The target is a DUF1826 domain-containing protein from Alphaproteobacteria: MSQLLSGHNHGHTISNRPVARQQTAQDVVIGRQAEILADITAPGVGAAIWQRNPHTSFQTWIDALAVEQLPNLRVTVPVELAEEAVRTACKIAKTPPGPEQKMLAGDVGALALIYGDVMKTDYVQIRLDVSDGAMCPKFHLDNVPARLLCTYRGPGTEYVPEIHRQEPERIRTMNTGSVGLFRGATWASGERSSLLHRSPGAQAASGPRLLLVIDAAA

The starting design is a 63-residue minibinder: IAERLSPELRRRAYLIAKRILEERVGQSFTEEEFEEFLRKNPEKNRIFQAWLWAVMFQMLFFL

Co-folded model of the target and the binder:
């Protein structure tokens, strides 16, 4: 547990592997400060998670919205326009205006700019996905360089190292409001991305869920 | 939103975001040098503002 904090020295040596042509990226680094997201570029890291606890007023507000009032979005924009895209989605969905709506749009905007800085891209695809039912999703890697995920309402993303995907006790869950940056299948390095994730299963999802997804678009 | 933080917390957030940008550009600055760098590089200032907003949101969410 403590070794997942900032400042750790981490090294799996190649000498304890019988046959190794390629290192795998399956480590999860977790921190309570935003800069942990930049650690996604560190050797062996398959995911970087910024632990956040949303303010009670924001969480109470988002949890009380009718499903049709949750913003729904799928656009490709320059990173600096992500906040405006969310504001437009809120207007279309008739999301109640006020300080909590501004916090949602501002948070997505900041995350898009941070993603662009970390991933060195000027354009992002931003999705706000509203879902309302239980699913049985499979653990997977996305066919992108990296994916940013934040669940604003409902249960958070589940993740597990590939070698442990059949071990339920090893599955971990991000808290609602936490931000995860996950290496995808097209991550440009000599390391094979090996940390899988999925949406929560049927037993976890009992109401509307709001998921932010940010991917590189160019 | 920044106005909801004390001047001390806003100062702390500024210094944290400055350190983050310094690491990403690979260069250390005095504050005077940093302000000039941001002025000359508007795209870097937008990135700095994003990290600054992220740090301030963290302070609001956890304080």
């Amino acid at each position: 547990m403590s070794q997942l904090l900032s400042g750790h020295n981490h090294g799996h040596t190649i000498s304890n592997r019988p046959v190794a042509r390629q290192q795998t990226a399956q480590d999860v680094v977790i921190g309570r400060q935003a800069e942990i997201l930049a650690d996604i570029t560190a050797p062996g890291v398959g995911a970087a998670i910024w632990q956040r606890n949303p303010h009670t007023s924001f969480q109470t507000w988002i949890d009380a919205l009718a499903v049709e009032q949750l913003p729904n979005l799928r656009v490709t924009v320059p990173v600096e326009l992500a906040e405006e895209a969310v504001r437009t989605a809120c207007k279309i969905a008739k999301t109640p205006p006020g300080p909590e709506q501004k916090m949602l749009a501002g948070d997505v905007g900041a995350l898009a700019l941070i993603y662009g800085d970390v991933m060195k891209t000027d354009y992002v695809q931003i999705r706000l996905d509203v879902s309302d039912g239980a699913m049985c999703p499979k653990f997977h890697l996305d066919n992108v360089p990296a994916r940013l995920l934040c669940t604003y309402r409902g249960p958070g993303t589940e993740y597990v190292p590939e070698i442990h995907r059949q071990e339920p006790e090893r599955i971990r869950t991000m808290n609602t409001g936490s931000v995860g940056l996950f290496r995808g299948a097209t991550w440009a390095s000599g390391e094979r991305s090996s940390l899988l994730h999925r949406s929560p299963g049927a037993q976890a999802a009992s109401g509307p869920r709001l998921l932010l997804v940010i991917d590189a678009a160019a | 939103i920044a106005e909801r933080l004390s001047p001390e917390l806003r100062r702390r957030a500024y210094l944290i975001a400055k350190r983050i940008l310094e690491e990403r550009v690979g260069q250390s600055f005095t504050e005077e040098e940093f302000e000039e760098f941001l002025r000359k590089n508007p795209e870097k200032n937008r990135i700095f503002q994003a990290w600054l907003w992220a740090v301030m949101f963290q302070m609001l969410f956890f304080l």

The site combines a largely nonpolar patch, including target W50, M103, A110, L113 and I114, with charged residues such as R32, E35 and D117. The binder lays its third helix across the patch, while its first helix reaches target E35 and D117. All structures and effects on binding are computed, and none has been tested by experiment.

What happens when F61G removes an aromatic side chain near the end of the binder's third helix? Predicted affinity is much higher. F61 rests against target H55 and M103, whereas glycine only grazes the N53 to H55 loop. Elsewhere, binder W53 gains contact with target M103, binder F57 with target P54, and binder R4 forms a hydrogen bond to target S57. The ring may have kept its neighbors from settling into place. This variant becomes the parent sequence.

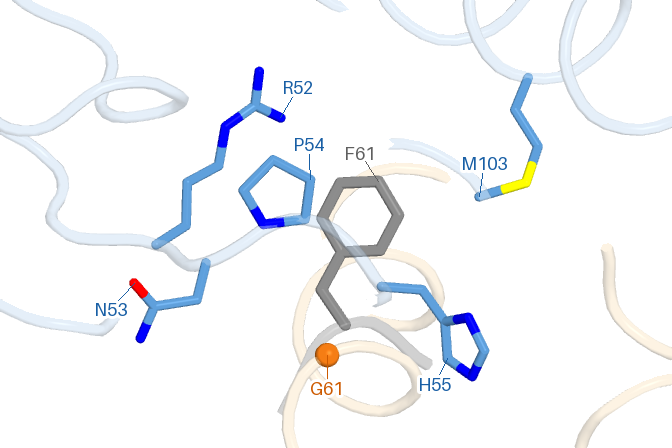
F61G beside target R52, N53, P54, H55 and M103, with the old side chain gray, the new orange and target residues blue. Dashes in these pictures mark polar contacts in a single prediction; the description keeps to bonds found in a majority of the models.

How does I47E, earlier in the same helix, fare? It ranks far worse. Isoleucine lies against target D117, so glutamate would plausibly bring two negative charges together. The variant cannot be placed reliably on the target, leaving that repulsion an inference.

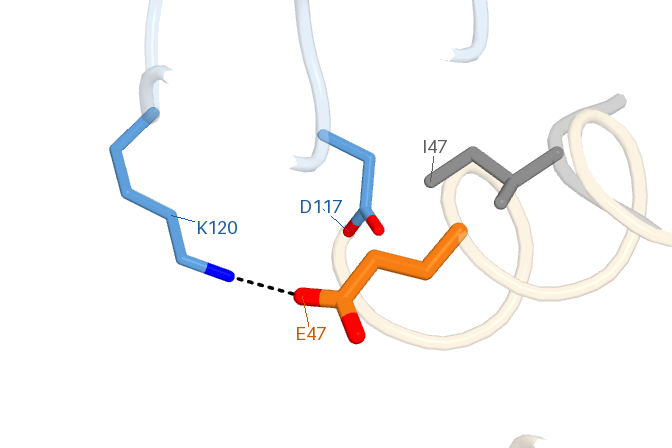
I47E with target D117 and K120.

What comes of pairing R24Y in the first helix with Q58H in the third? The result is a large predicted loss. Binder R24 makes a salt bridge to target D117 and a hydrogen bond to its backbone, while binder Q58 bonds to the backbone of target R32. Tyrosine lacks the charge and histidine has a different reach, but with both changed and the binding arrangement uncertain, neither can be singled out.

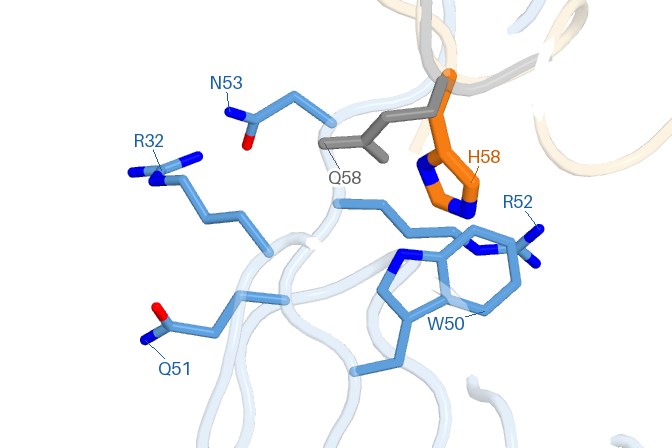
Q58H, laid onto the earlier design's pose, with target R32, W50, Q51, R52 and N53.

What does W53V do in the middle of the third helix? It is predicted to impair binding greatly. The binder's tryptophan spans target M103, G106, D107 and A110, and valine reaches only A110. Binder F57 also loses target R52 and P54. A broad ring probably suits the surface left open by target G106, which has no side chain.

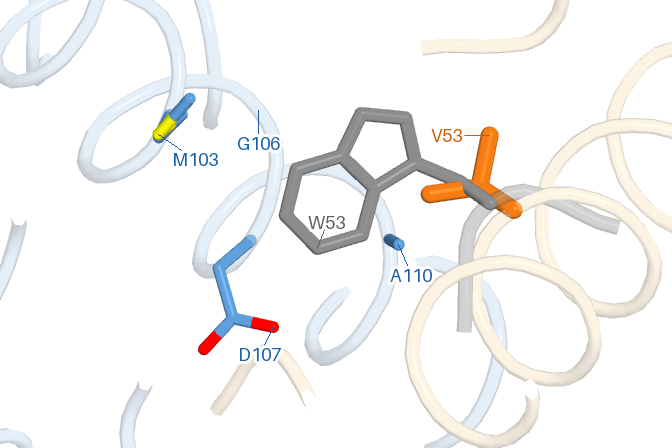
W53V with target M103, G106, D107 and A110.

And a polar amide at that position, W53N? The calculation strongly disfavors it. Asparagine scarcely reaches target A110, and binder A50 loses its own contact with that residue. Small side chains, polar or not, seem to leave too much of this surface uncovered.

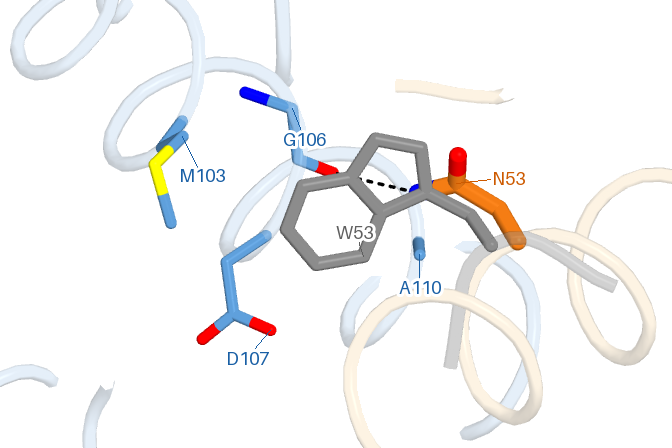
W53N facing target M103, G106, D107 and A110.

Where does W53H, with its five-membered ring, rank? It too ranks far worse. Histidine keeps target D107 and A110 but gives up M103 and G106, and binder F57 comes away from target P54 and M103. Aromatic character alone appears insufficient without a larger nonpolar face.

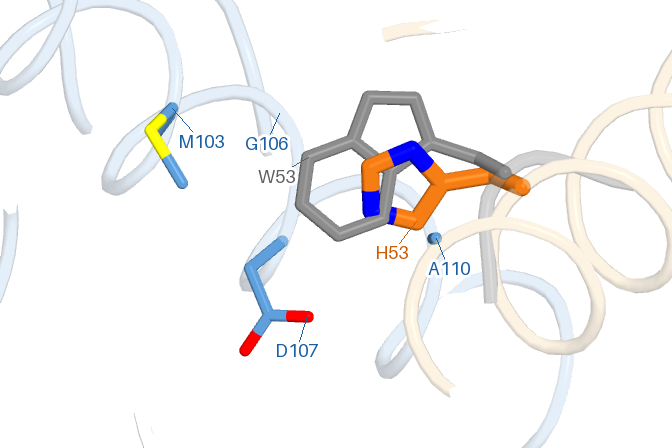
W53H alongside target M103, G106, D107 and A110.

What follows when E23K reverses a charge on the first helix? It is predicted to improve binding. The glutamate has no lasting contact with the target, while lysine forms a salt bridge to target E35. A complementary charge beside this acidic residue is the likely reason, and K23 joins the parent sequence.

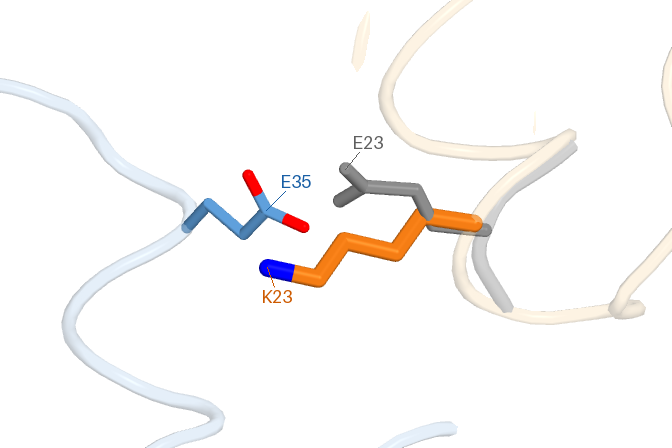
E23K with target E35.

How do W51L and W53F behave together in the third helix? Predicted affinity is lower. Leucine keeps target I114 but loses A34 and E35, and phenylalanine keeps target G106, D107 and A110 but loses M103. The penalty is milder than for the other replacements of binder W53, perhaps because phenylalanine covers more of the patch, though this trial cannot separate the two changes.

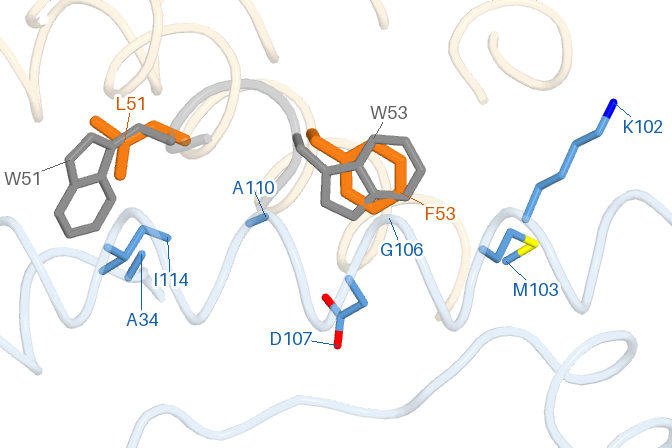
W51L and W53F among target A34, K102, M103, G106, D107, A110 and I114.

What is the effect of exchanging one positive residue for another in R24K? It brings a large predicted loss. Lysine retains the salt bridge and packing with target D117, but loses the hydrogen bond to its backbone and the contact with target V118. Arginine's broad guanidinium group, which can engage several acceptors at once, seems to supply more than charge.

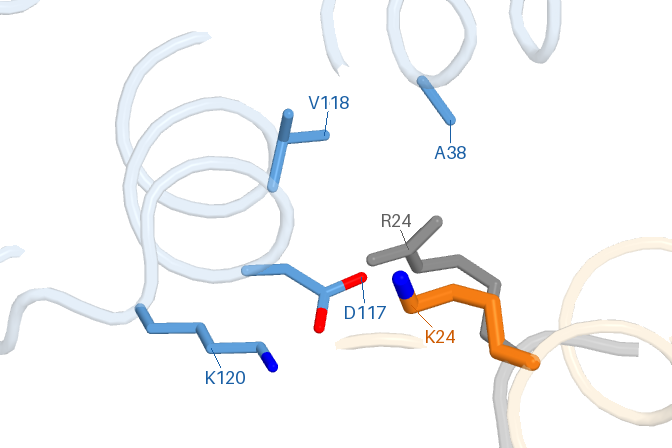
R24K near target A38, D117, V118 and K120.

What about R4M, in a loop near the binder's N terminus? Predicted affinity is essentially unchanged, and the parent sequence keeps arginine. The hydrogen bond to target S57 disappears and methionine only brushes target H55, suggesting that this bond contributes little.

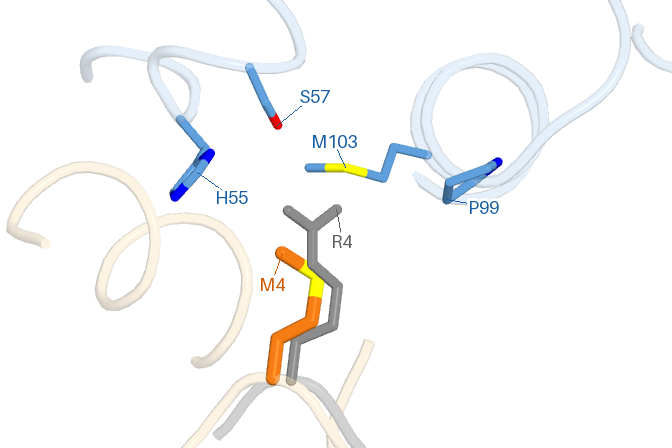
R4M with target H55, S57, P99 and M103.

How does the third helix respond to R46G? The variant ranks worse. Arginine makes only glancing contact with target E80 and L113, and glycine still skims L113, so the contacts explain little. Glycine's flexibility may destabilize the helix here, far from the chain end where binder G61 sits.

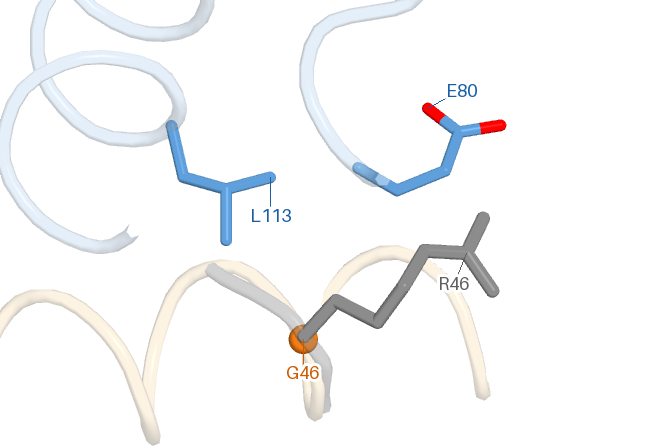
R46G with target E80 and L113.

What results from changing two neighbors in the third helix, A50V and W51H? Predicted affinity is much lower. Binder A50 sits against target A110 and L113, and binder W51 covers target A34, E35 and I114. Valine might crowd a close fit, and histidine offers a smaller, more polar ring. The variant yields no dependable model of the complex, however, and either change could be responsible.

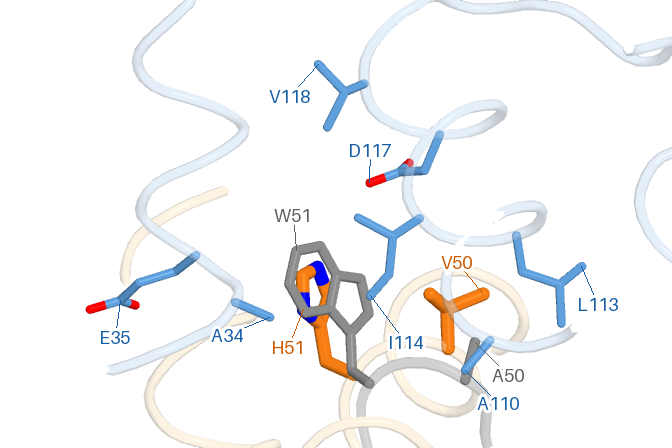
A50V and W51H with target A34, E35, A110, L113, I114, D117 and V118.

What does I20H do on the first helix? It is disfavored by the calculation. Both side chains lie against target E35, and histidine adds a hydrogen bond to it. Binder Q58 and F62 also gain contacts, with target R52 and R32 respectively. These additions do not explain the outcome, though stripping water from a polar ring may cost more than the bond returns.

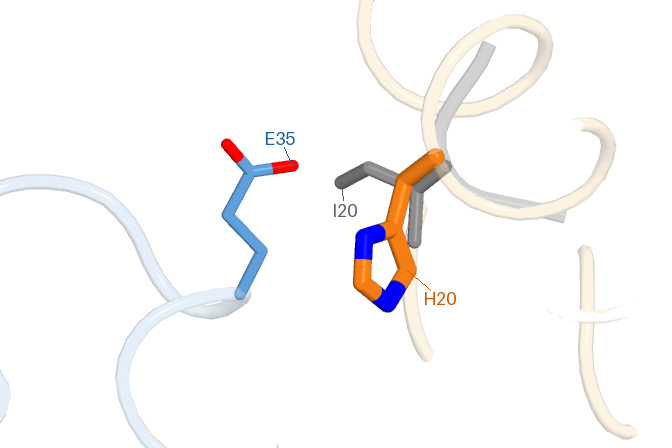
I20H beside target E35.

How does a branched nonpolar residue fare in the binder's loop, as R4L? It ranks about the same and is not carried forward. Leucine trades the hydrogen bond to target S57 for a faint touch on M103, which binder F57 no longer contacts. As with methionine, the position appears tolerant.

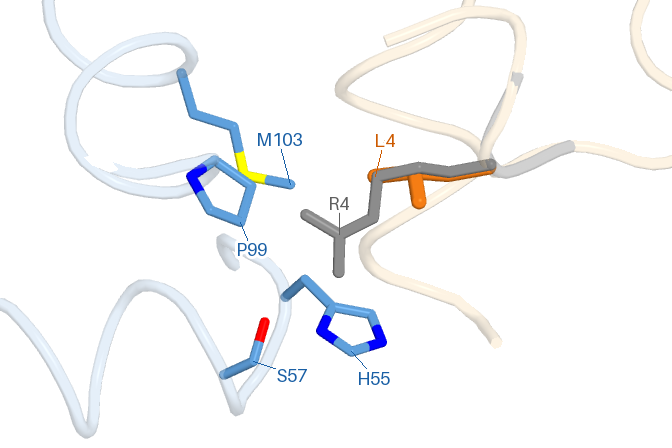
R4L with target H55, S57, P99 and M103.

What happens when K23Y puts an aromatic ring on the first helix? It is predicted to impair binding greatly. The lysine's salt bridge to target E35 is lost, and tyrosine finds no consistent partner on the target. Together with E23K, this suggests a preference for positive charge here.

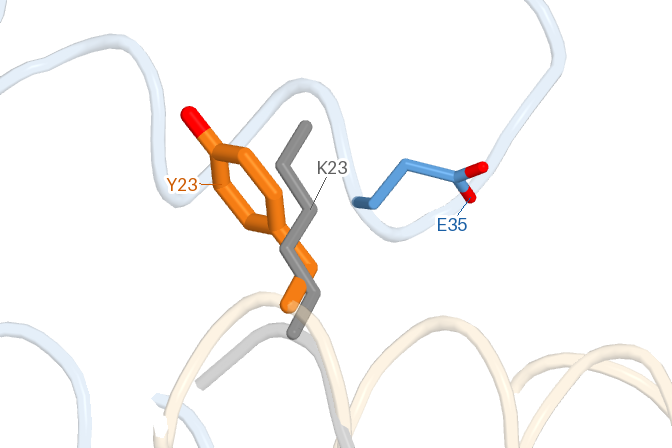
K23Y near target E35.

Where does the combination of A54L and F62D in the third helix rank? It ranks better, and both changes enter the parent sequence. Leucine keeps alanine's contact with target W50 and extends to target A110 and L111, plausibly filling spare nonpolar space. Binder F62 has no persistent contact going into this trial, whereas aspartate forms a salt bridge to target R32. Binder A50 also gains target I114, and binder R4 gains target M103. Meanwhile, binder K23 loses its bridge to target E35, and binder R24 keeps its bridge to target D117 but loses the packing and backbone bond. The predicted gain cannot be assigned to either change alone.

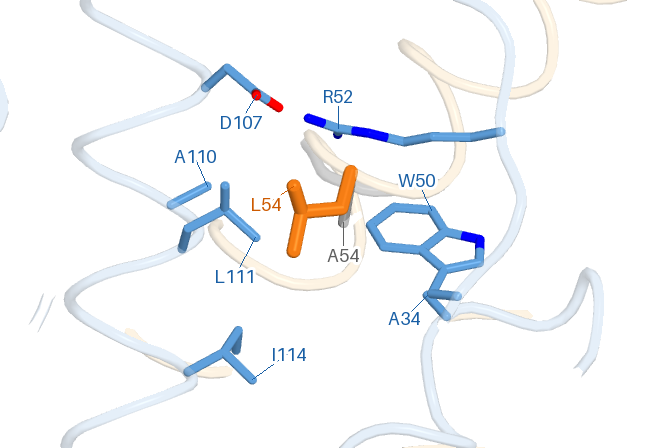
A54L among target A34, W50, R52, D107, A110, L111 and I114.

The best design overall carries E23K, A54L, F61G and F62D, ranks far better than the start, and has a confidently modeled interface: IAERLSPELRRRAYLIAKRILEKRVGQSFTEEEFEEFLRKNPEKNRIFQAWLWLVMFQMLGDL

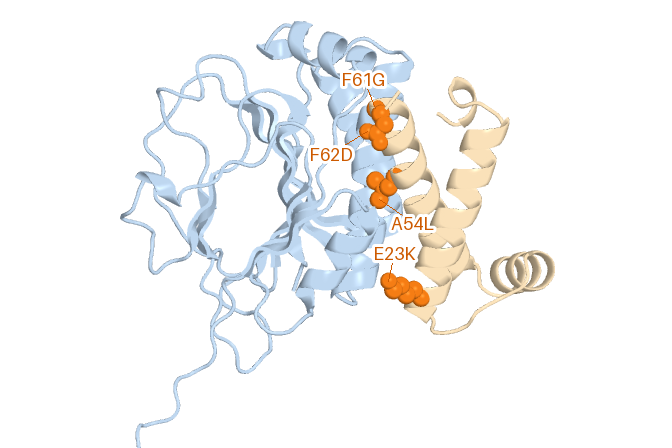
The whole final complex, with the target pale blue, the binder pale orange and the side chains that differ from the start as orange spheres.

What, then, does this target want from a binder? The predictions favor a helix with a broad nonpolar face. Binder W53 covers target M103, G106, D107 and A110, and binder I47 lies against target L113 and D117. Binder A50, W51 and L54 fill out that face, while binder Q58 and D62 supply hydrogen bonding and a negative charge near target R32, although the evidence for these five comes only from paired changes. Binder F57 and L60 also pack against the target in the final model, but no trial varies them.

On the first helix, the predictions favor arginine at position 24 facing target D117, and isoleucine at 20 and lysine at 23 near target E35, even though the lysine's salt bridge is absent from the final model. Binder position 4 accepts all three residues tried, and position 61 ranks far better as glycine than as phenylalanine. The calculation disfavors small or polar side chains at binder position 53, glutamate at 47, lysine at 24, tyrosine or glutamate at 23, histidine at 20 and glycine at 46.